Biochemist: An arginine stands among leucines and aromatic residues at the site on our target, a winged helix-turn-helix domain-containing protein from Providencia. The binder is a nanobody, numbered sequentially rather than by an antibody scheme.

Target: MTDLPTVQNLMDNIDYNEKESMILLSGNVVYNPLKRTLSREKNVVNLSENESCLLKLLLIKTNSKREVMYEIWEKRGTIVTESSYYKLVRQLRQSFKKVDSMKI

Starting binder: QVQLVESGGGLVQAEGSLRLSCLVSGDIDDDHTMGWYRQAPGKQREFVARITLFGITVYADSVRGRFTISKDNSKKTLYLQMGSLQPEDTAVYYCRLDFDGSYWGQGTQVTVSS

This is the structural model for those sequences.
């Protein structure tokens, strides 16, 4: 894991962004923004475009619910309600649960 | 109304440890990001650590490896475990919460003597 970049490297290092696509998160989970995947050990979970966008936003800076809704939907011309936000949060939570699953 | 109350600050010798707490009160769900910021005299408030609503932690380079952020949702409390403290860590430490808006606590003083 010493070769994989951290979230802080994504935030601060332009050379890092040009050379590496994988980000080490807490819990030994690896996020690949280019492939839109989460992985841990043998488990790989695909993220939707919106799930990947949400994760990037929250890693880079603090975002309120309104800021997230703007960046993901309203900026692109789509009007949504808070239910869309909560559904997206739930989807990403389930993706983290899947990558952490040890169930047989 | 969301309110944040920090505690746990104080005077500590260099290389020492402290644990800060931030109690959250008010009617909010668990889908919020919290963090710690600090402000030394005459300086701008700077980012220290963040924990996202998914439990992912982010640290400023200056504290990585020495500080640990954590959250106990059952107690509605955010923590900052600070180890290997240096005089440069002396500041007022503020809790921050992002939900429908941004909320700050009153701050707690941390003083690290050499």
């Amino acid at each position: 894991m010493t070769d994989l970049p951290t979230v802080q490297n994504l935030m601060d290092n332009i050379d890092y962004n040009e050379k590496e696509s994988m980000i080490l998160l807490s819990g030994n989970v690896v996020y690949n923004p280019l492939k839109r995947t989460l992985s841990r050990e043998k488990n790989v979970v695909n993220l939707s475009e919106n799930e990947s966008c949400l994760l990037k936003l929250l890693l880079i800076k603090t975002n309120s619910k309104r800021e997230v809704m703007y960046e993901i939907w309203e900026k692109r011309g789509t009007i949504v309600t808070e239910s869309s936000y909560y559904k997206l949060v739930r989807q990403l939570r389930q993706s983290f649960k899947k990558v952490d699953s040890m169930k047989i | 109304q969301v309110q944040l109350v920090e505690s746990g600050g104080g005077l500590v010798q260099a290389e020492g440890s402290l644990r800060l707490s931030c109690l959250v009160s008010g009617d909010i769900d668990d889908d919020h990001t919290m963090g710690w910021y600090r402000q030394a005299p005459g300086k701008q408030r700077e980012f220290v650590a963040r924990i996202t609503l998914f439990g992912i932690t982010v640290y400023a380079d200056s504290v990585r490896g020495r500080f640990t952020i954590s959250k106990d949702n059952s107690k509605k409390t955010l923590y900052l475990q600070m180890g290997s403290l240096q005089p440069e860590d002396t500041a007022v430490y503020y809790c921050r919460l992002d939900f429908d808006g941004s909320y700050w606590g009153q701050g707690t003083q941390v003083t690290v003597s050499s």

Structural biologist: Every structure and outcome here is a computational prediction, not a measurement. Initially, the binder's CDR1 meets target Tyr86 and Arg93, CDR2 covers a hydrophobic patch around target Leu58, and CDR3 pairs with the backbone of target Lys65. Each trial is compared with the parent sequence, the best design so far.

Biochemist: Is p.Thr52Met, in CDR2, predicted to strengthen or weaken binding?

Structural biologist: To weaken it. Threonine rests against target Leu58, and methionine also reaches Leu59. However, binder Leu53 loses its backbone hydrogen bond to target Arg93, suggesting that the longer side chain disturbs the loop.

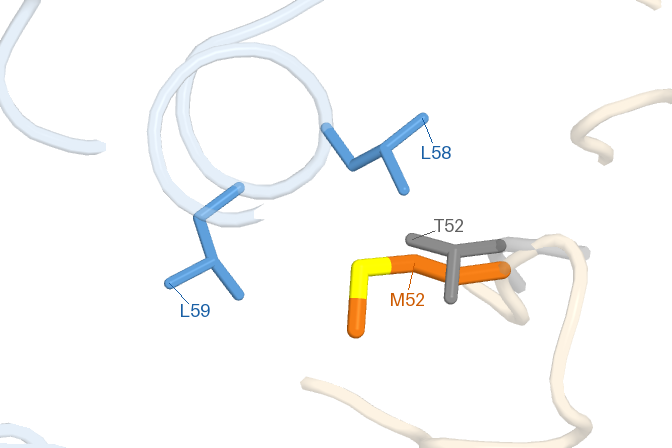
p.Thr52Met beside target Leu58 and Leu59, with the old side chain gray, the new one orange and target residues blue. Dashes in these pictures mark polar contacts in a single prediction; some don't hold up in repeat predictions, and the text doesn't count them.

Biochemist: How does p.Arg50His, also in CDR2, affect recognition?

Structural biologist: Predicted recognition is essentially the same, so the parent sequence stays. Arginine touches target Lys61 and hydrogen-bonds to Thr62. Histidine touches both and bonds to the target's Leu58 backbone instead, apparently an even trade.

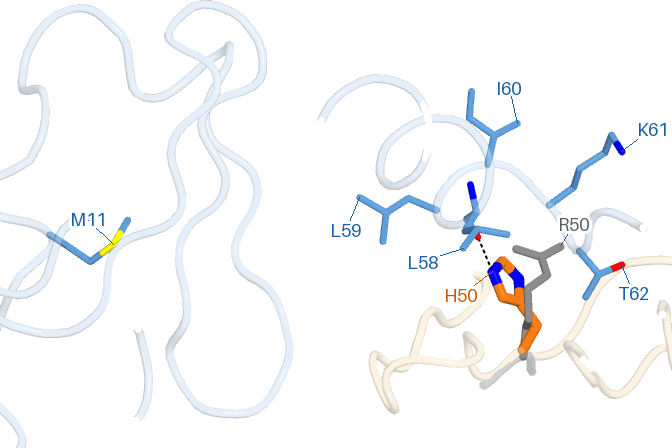
p.Arg50His with target Leu58, Lys61 and Thr62.

Biochemist: Does p.Phe54Trp, in the same loop, render the binder less effective?

Structural biologist: Yes, far less, by prediction. Phenylalanine nestles among target Leu54, Leu58, Val89, Leu92, Arg93 and Phe96. Tryptophan yields no reliable complex, probably because its double ring is too bulky for that pocket.

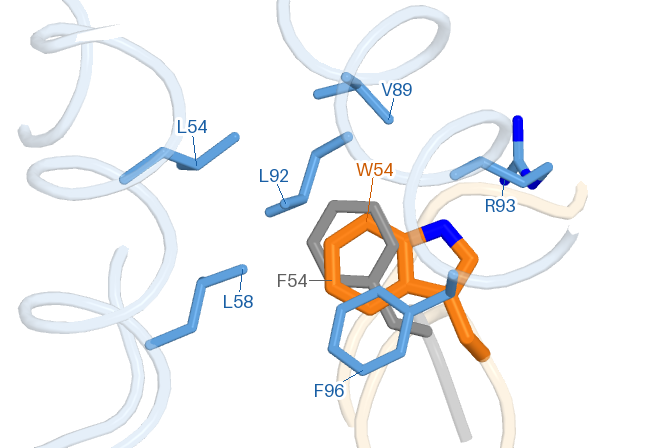
p.Phe54Trp among target Leu58, Leu92, Arg93 and Phe96.

Biochemist: Would p.Asp31Val, p.Arg50Leu, p.Leu53Lys and p.Asp98Trp, spanning all three CDRs, help or hurt?

Structural biologist: Hurt badly, the model says, leaving no trustworthy arrangement. Binder Asp31 normally pairs with target Arg93, and binder Asp98 touches target Thr62 and Asn63. Lysine at binder position 53 would bring charge against target Leu58 and Val89, a plausible liability, but no replacement can be singled out.

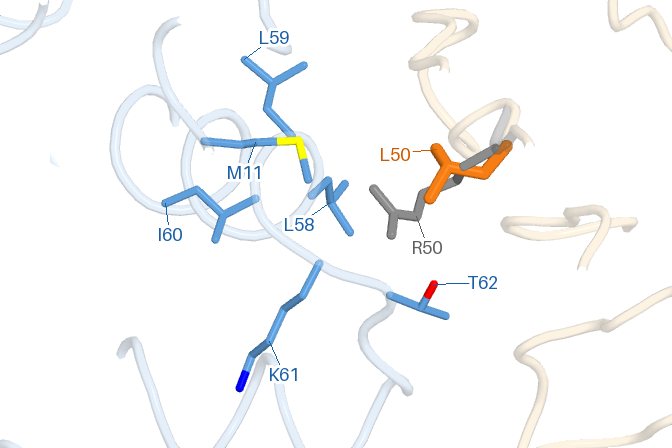
p.Arg50Leu near target Lys61 and Thr62, with the variant overlaid on the earlier design's pose.

Biochemist: Is p.Asp31Val alone expected to strengthen or weaken binding?

Structural biologist: To strengthen it greatly, and it enters the parent sequence. Valine gives up aspartate's salt bridge and settles against target Tyr85, Tyr86 and Val89. Meanwhile, binder Asp30 takes over target Arg93 with a salt bridge and a backbone hydrogen bond. The loop seems to gain hydrophobic contact while keeping a charge pair.

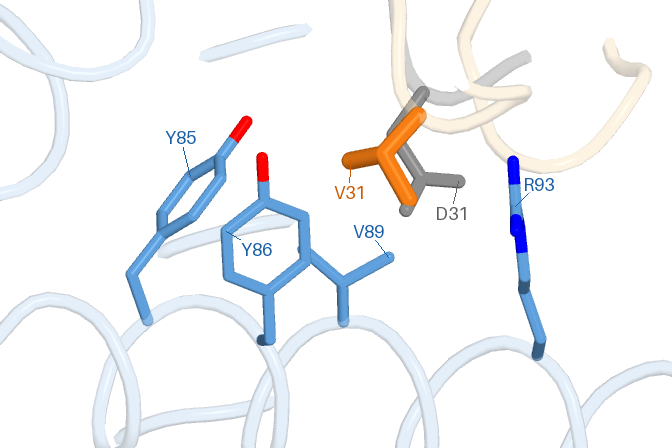
p.Asp31Val with target Tyr85, Tyr86, Val89 and Arg93.

Biochemist: Can you explain what p.Phe54Leu does to recognition?

Structural biologist: Predicted recognition improves, and we carry it forward. Leucine keeps phenylalanine's contacts with target Leu58, Leu92 and Phe96, exchanging Leu55 for Arg93. Binder Thr52 also regains its contact with target Leu58. A somewhat smaller hydrophobic group may seat the loop more comfortably.

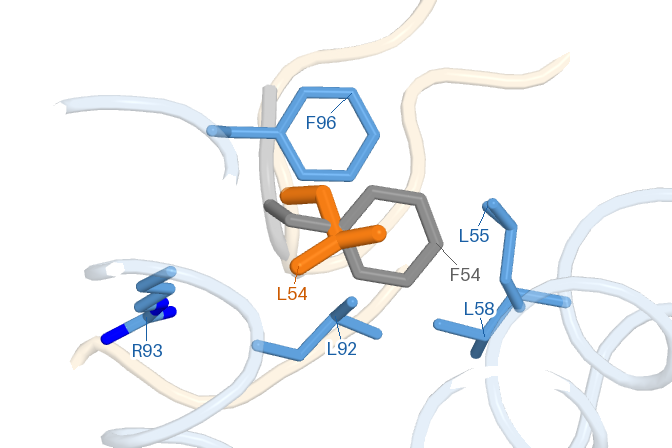
p.Phe54Leu among target Leu55, Leu58, Leu92, Arg93 and Phe96.

Biochemist: Does p.Thr52Arg make the binder less effective?

Structural biologist: Yes, much less in the model, which cannot place it with confidence. A long, charged side chain probably fits poorly where compact threonine meets target Leu58.

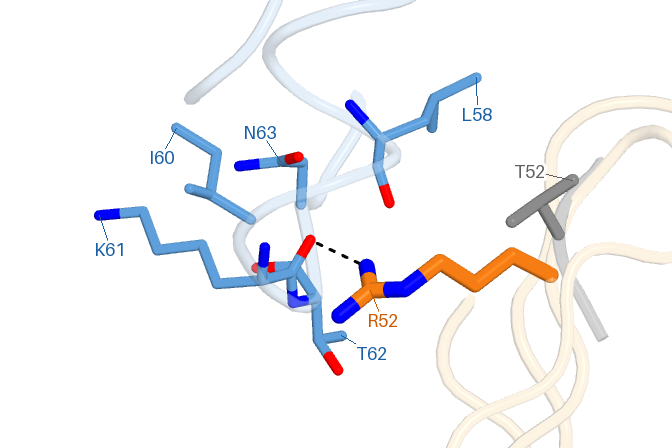
p.Thr52Arg near target Leu58, Lys61 and Asn63.

Biochemist: Would p.Thr52Gly, p.Ile56Leu and p.Tyr59Leu in CDR2, plus p.Asp100Gln in CDR3, help or hurt?

Structural biologist: They are predicted to hurt severely, with no dependable complex. Glycine removes the side chain meeting target Leu58, and leucine reshapes the one meeting target Phe96. Binder Tyr59 and Asp100 only graze the target. The cause remains unresolved.

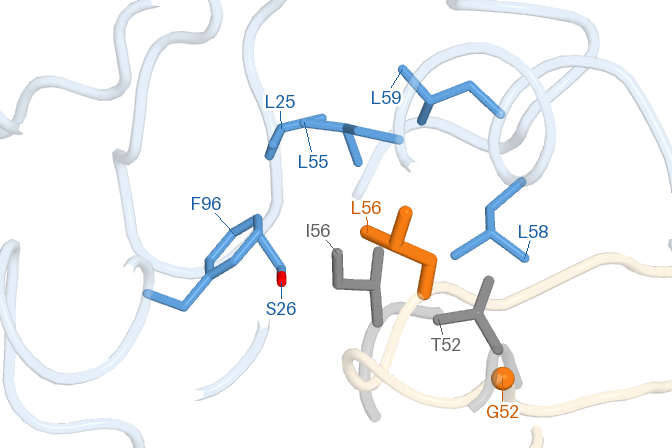
p.Ile56Leu and p.Thr52Gly near target Leu25, Leu58 and Phe96.

Biochemist: Are p.Val31Asn, p.Thr52Tyr, p.Val58Met and p.Gly101Asn together predicted to strengthen or weaken binding?

Structural biologist: To weaken it sharply, leaving the pose uncertain. Binder position 31 turns polar beside the target's tyrosines, while larger groups replace those touching target Leu58 and Val7. Binder Gly101, in CDR3, only brushes target Ser64. Polarity or crowding could be responsible.

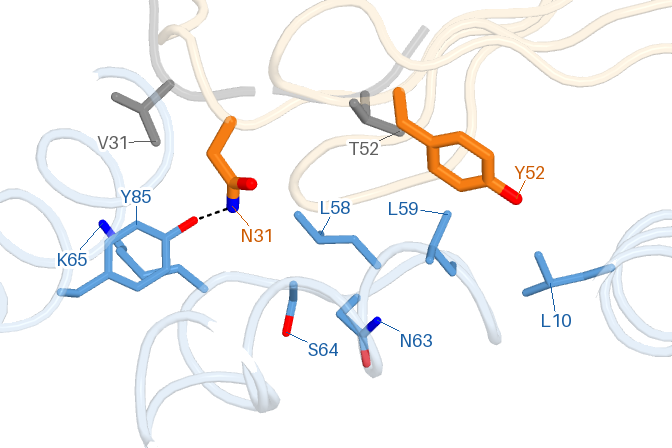
p.Val31Asn and p.Thr52Tyr near target Leu58, Asn63 and Tyr85.

Biochemist: How does recognition respond to p.Val31Asp, p.Leu53Phe, p.Leu54Phe and p.Val58Ile?

Structural biologist: It suffers greatly in the prediction. Binder Phe53 and Ile58 keep their predecessors' partners, and Phe54 returns to its pocket. Binder Asp31 hydrogen-bonds to target Tyr85 but leaves Tyr86, and binder Asp30 loses its salt bridge. Undoing the earlier gains at binder positions 31 and 54 probably contributes, though nothing is isolated here.

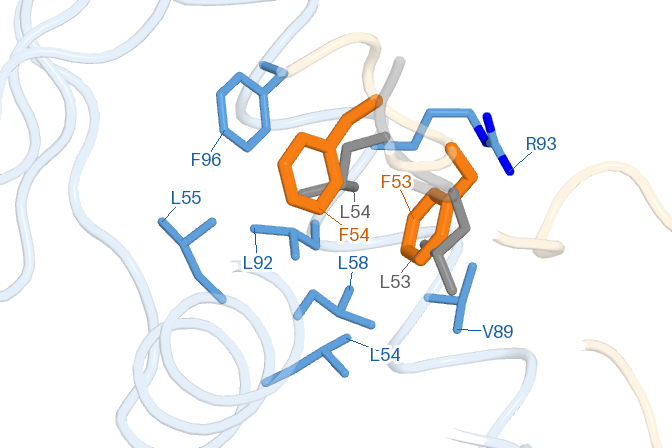
p.Leu54Phe and p.Leu53Phe among target Leu58, Val89, Leu92 and Phe96.

Biochemist: Does p.Asp30Gln, in CDR1, render the binder less effective?

Structural biologist: Yes, the predicted loss is large. Neutral glutamine abandons target Arg93 for Tyr86. Binder His32 gains contacts, but Val31 loses both target tyrosines and binder Asp29 loses its hydrogen bond to target Tyr86. Aspartate may be holding the whole loop in position.

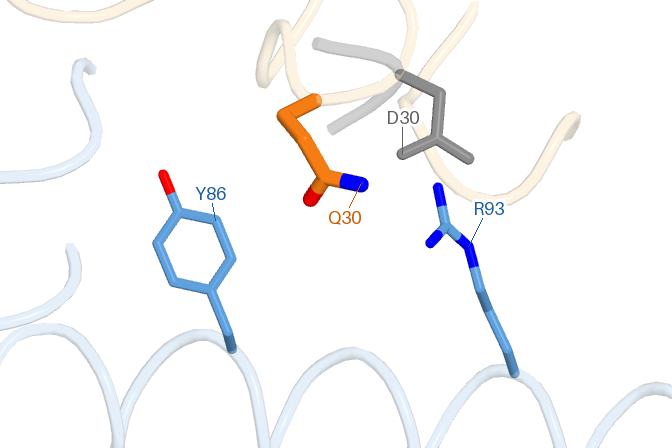
p.Asp30Gln with target Tyr86 and Arg93.

Biochemist: Would p.Asp30Asn help or hurt?

Structural biologist: Hurt, and heavily, by prediction. Asparagine nearly matches aspartate's shape and hydrogen-bonds to target Arg93, but cannot form a salt bridge. Binder Asp29 and Val31 lose the same tyrosine contacts, suggesting that the charge matters.

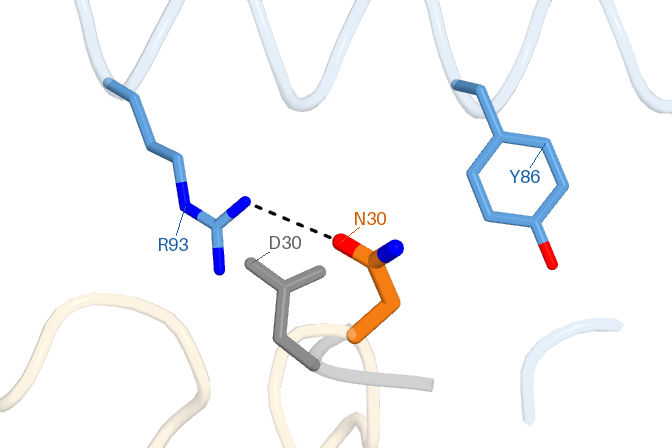
p.Asp30Asn with target Tyr86 and Arg93.

Biochemist: Are p.Arg50Asp, p.Thr57Leu and p.Val58Ile in CDR2, with p.Phe99Tyr in CDR3, expected to strengthen or weaken binding?

Structural biologist: To strengthen it, and all four join the parent sequence. Aspartate forms a salt bridge with target Lys61, where arginine placed like charges together, and binder framework residue Phe47 now touches that lysine too. Binder Leu57 and Tyr99 keep backbone bonds to target Ser26 and Lys65, respectively, and binder Ile58 still meets target Val7. The charge reversal is an appealing explanation, but is not tested alone.

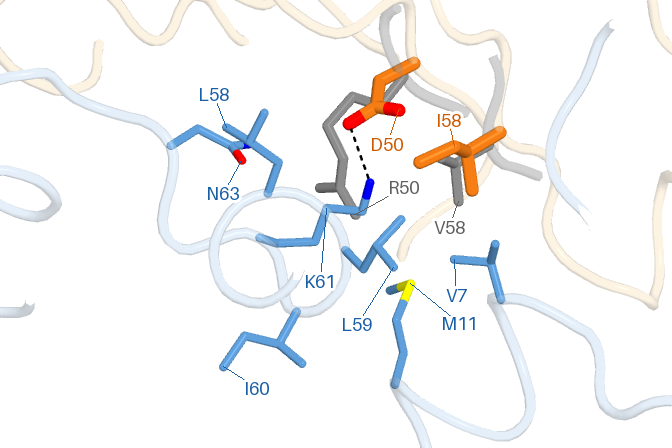
p.Arg50Asp and p.Val58Ile with target Val7, Met11 and Lys61.

Biochemist: What is the effect of p.Leu53Val, in CDR2, on recognition?

Structural biologist: Modelled recognition suffers greatly. Valine keeps leucine's contact with target Leu58 and its backbone bond to Arg93, but no longer reaches Val89. Binder Asp50 also loses its salt bridge. Leucine's extra length seems necessary to span the patch.

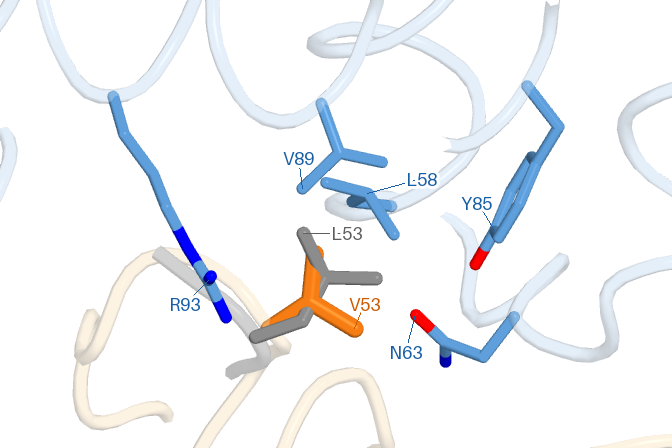
p.Leu53Val with target Leu58, Val89 and Arg93.

Biochemist: Does p.Leu54Ala leave the binder less effective?

Structural biologist: Yes, far less is expected, and no convincing complex emerges. A methyl group probably cannot fill the space leucine occupies between target Leu58, Leu92 and Phe96.

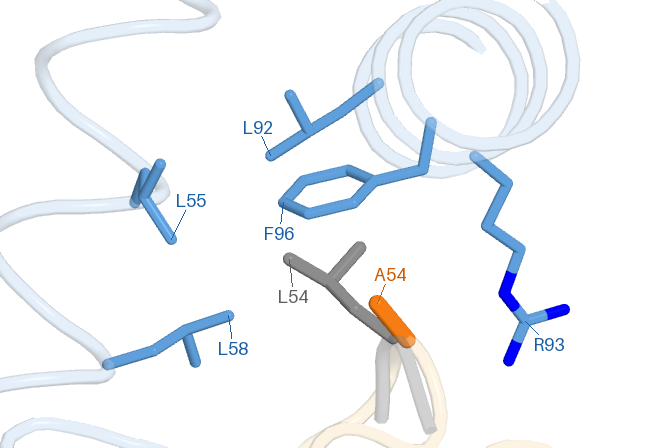
p.Leu54Ala near target Leu58, Leu92 and Phe96, with the variant overlaid on the earlier design's pose.

Biochemist: Would p.Asp30Tyr help or hurt?

Structural biologist: It is predicted to hurt greatly. Tyrosine leaves target Arg93 to lie against Tyr86 and Val89, and the pose shifts. Binder Asp29 takes over the salt bridge but loses target Tyr86, while binder Val31 loses target Tyr85. Where the negative charge sits apparently matters too.

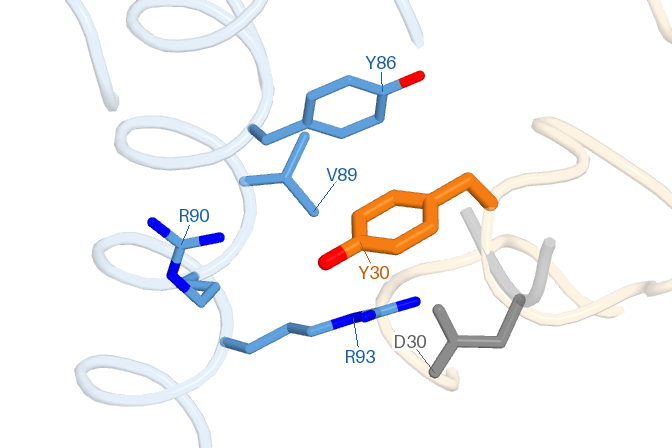
p.Asp30Tyr with target Tyr86, Val89 and Arg93.

Biochemist: Which design comes out best overall?

Structural biologist: The one carrying p.Asp31Val, p.Arg50Asp, p.Phe54Leu, p.Thr57Leu, p.Val58Ile and p.Phe99Tyr. It is predicted to bind far better than the start, with a confidently modelled interface.

Final binder: QVQLVESGGGLVQAEGSLRLSCLVSGDIDDVHTMGWYRQAPGKQREFVADITLLGILIYADSVRGRFTISKDNSKKTLYLQMGSLQPEDTAVYYCRLDYDGSYWGQGTQVTVSS

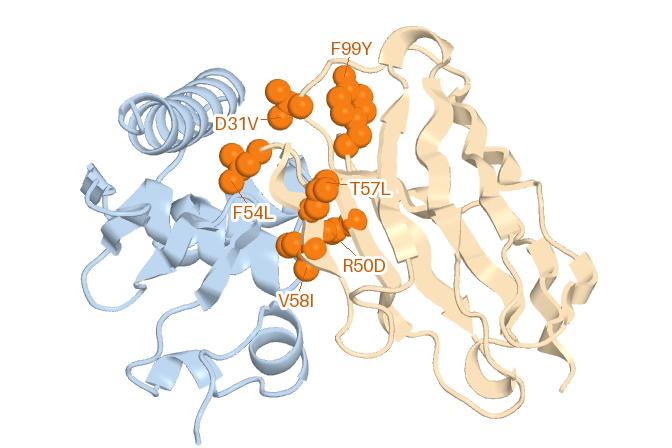
The whole final complex, with the target pale blue, the binder pale orange and side chains that differ from the start as orange spheres.

Biochemist: So what does this target want from a binder?

Structural biologist: The predictions favor aspartate at binder position 30, paired with target Arg93, beside valine at 31, against target Tyr85, Tyr86 and Val89. They favor leucine at binder position 53 to span target Leu58 and Val89, and at 54 to fill the pocket by target Leu92 and Phe96. Aspartate at binder position 50 suits target Lys61, though its support comes only from a combination. Backbone bonds from binder positions 57, 99 and 100 to target Ser26, Lys65 and Arg66 complete the modelled interface.

They argue against neutral replacements at binder position 30, aspartate at 31, long side chains at 52, shortening 53, and anything as large as tryptophan or as small as alanine at 54.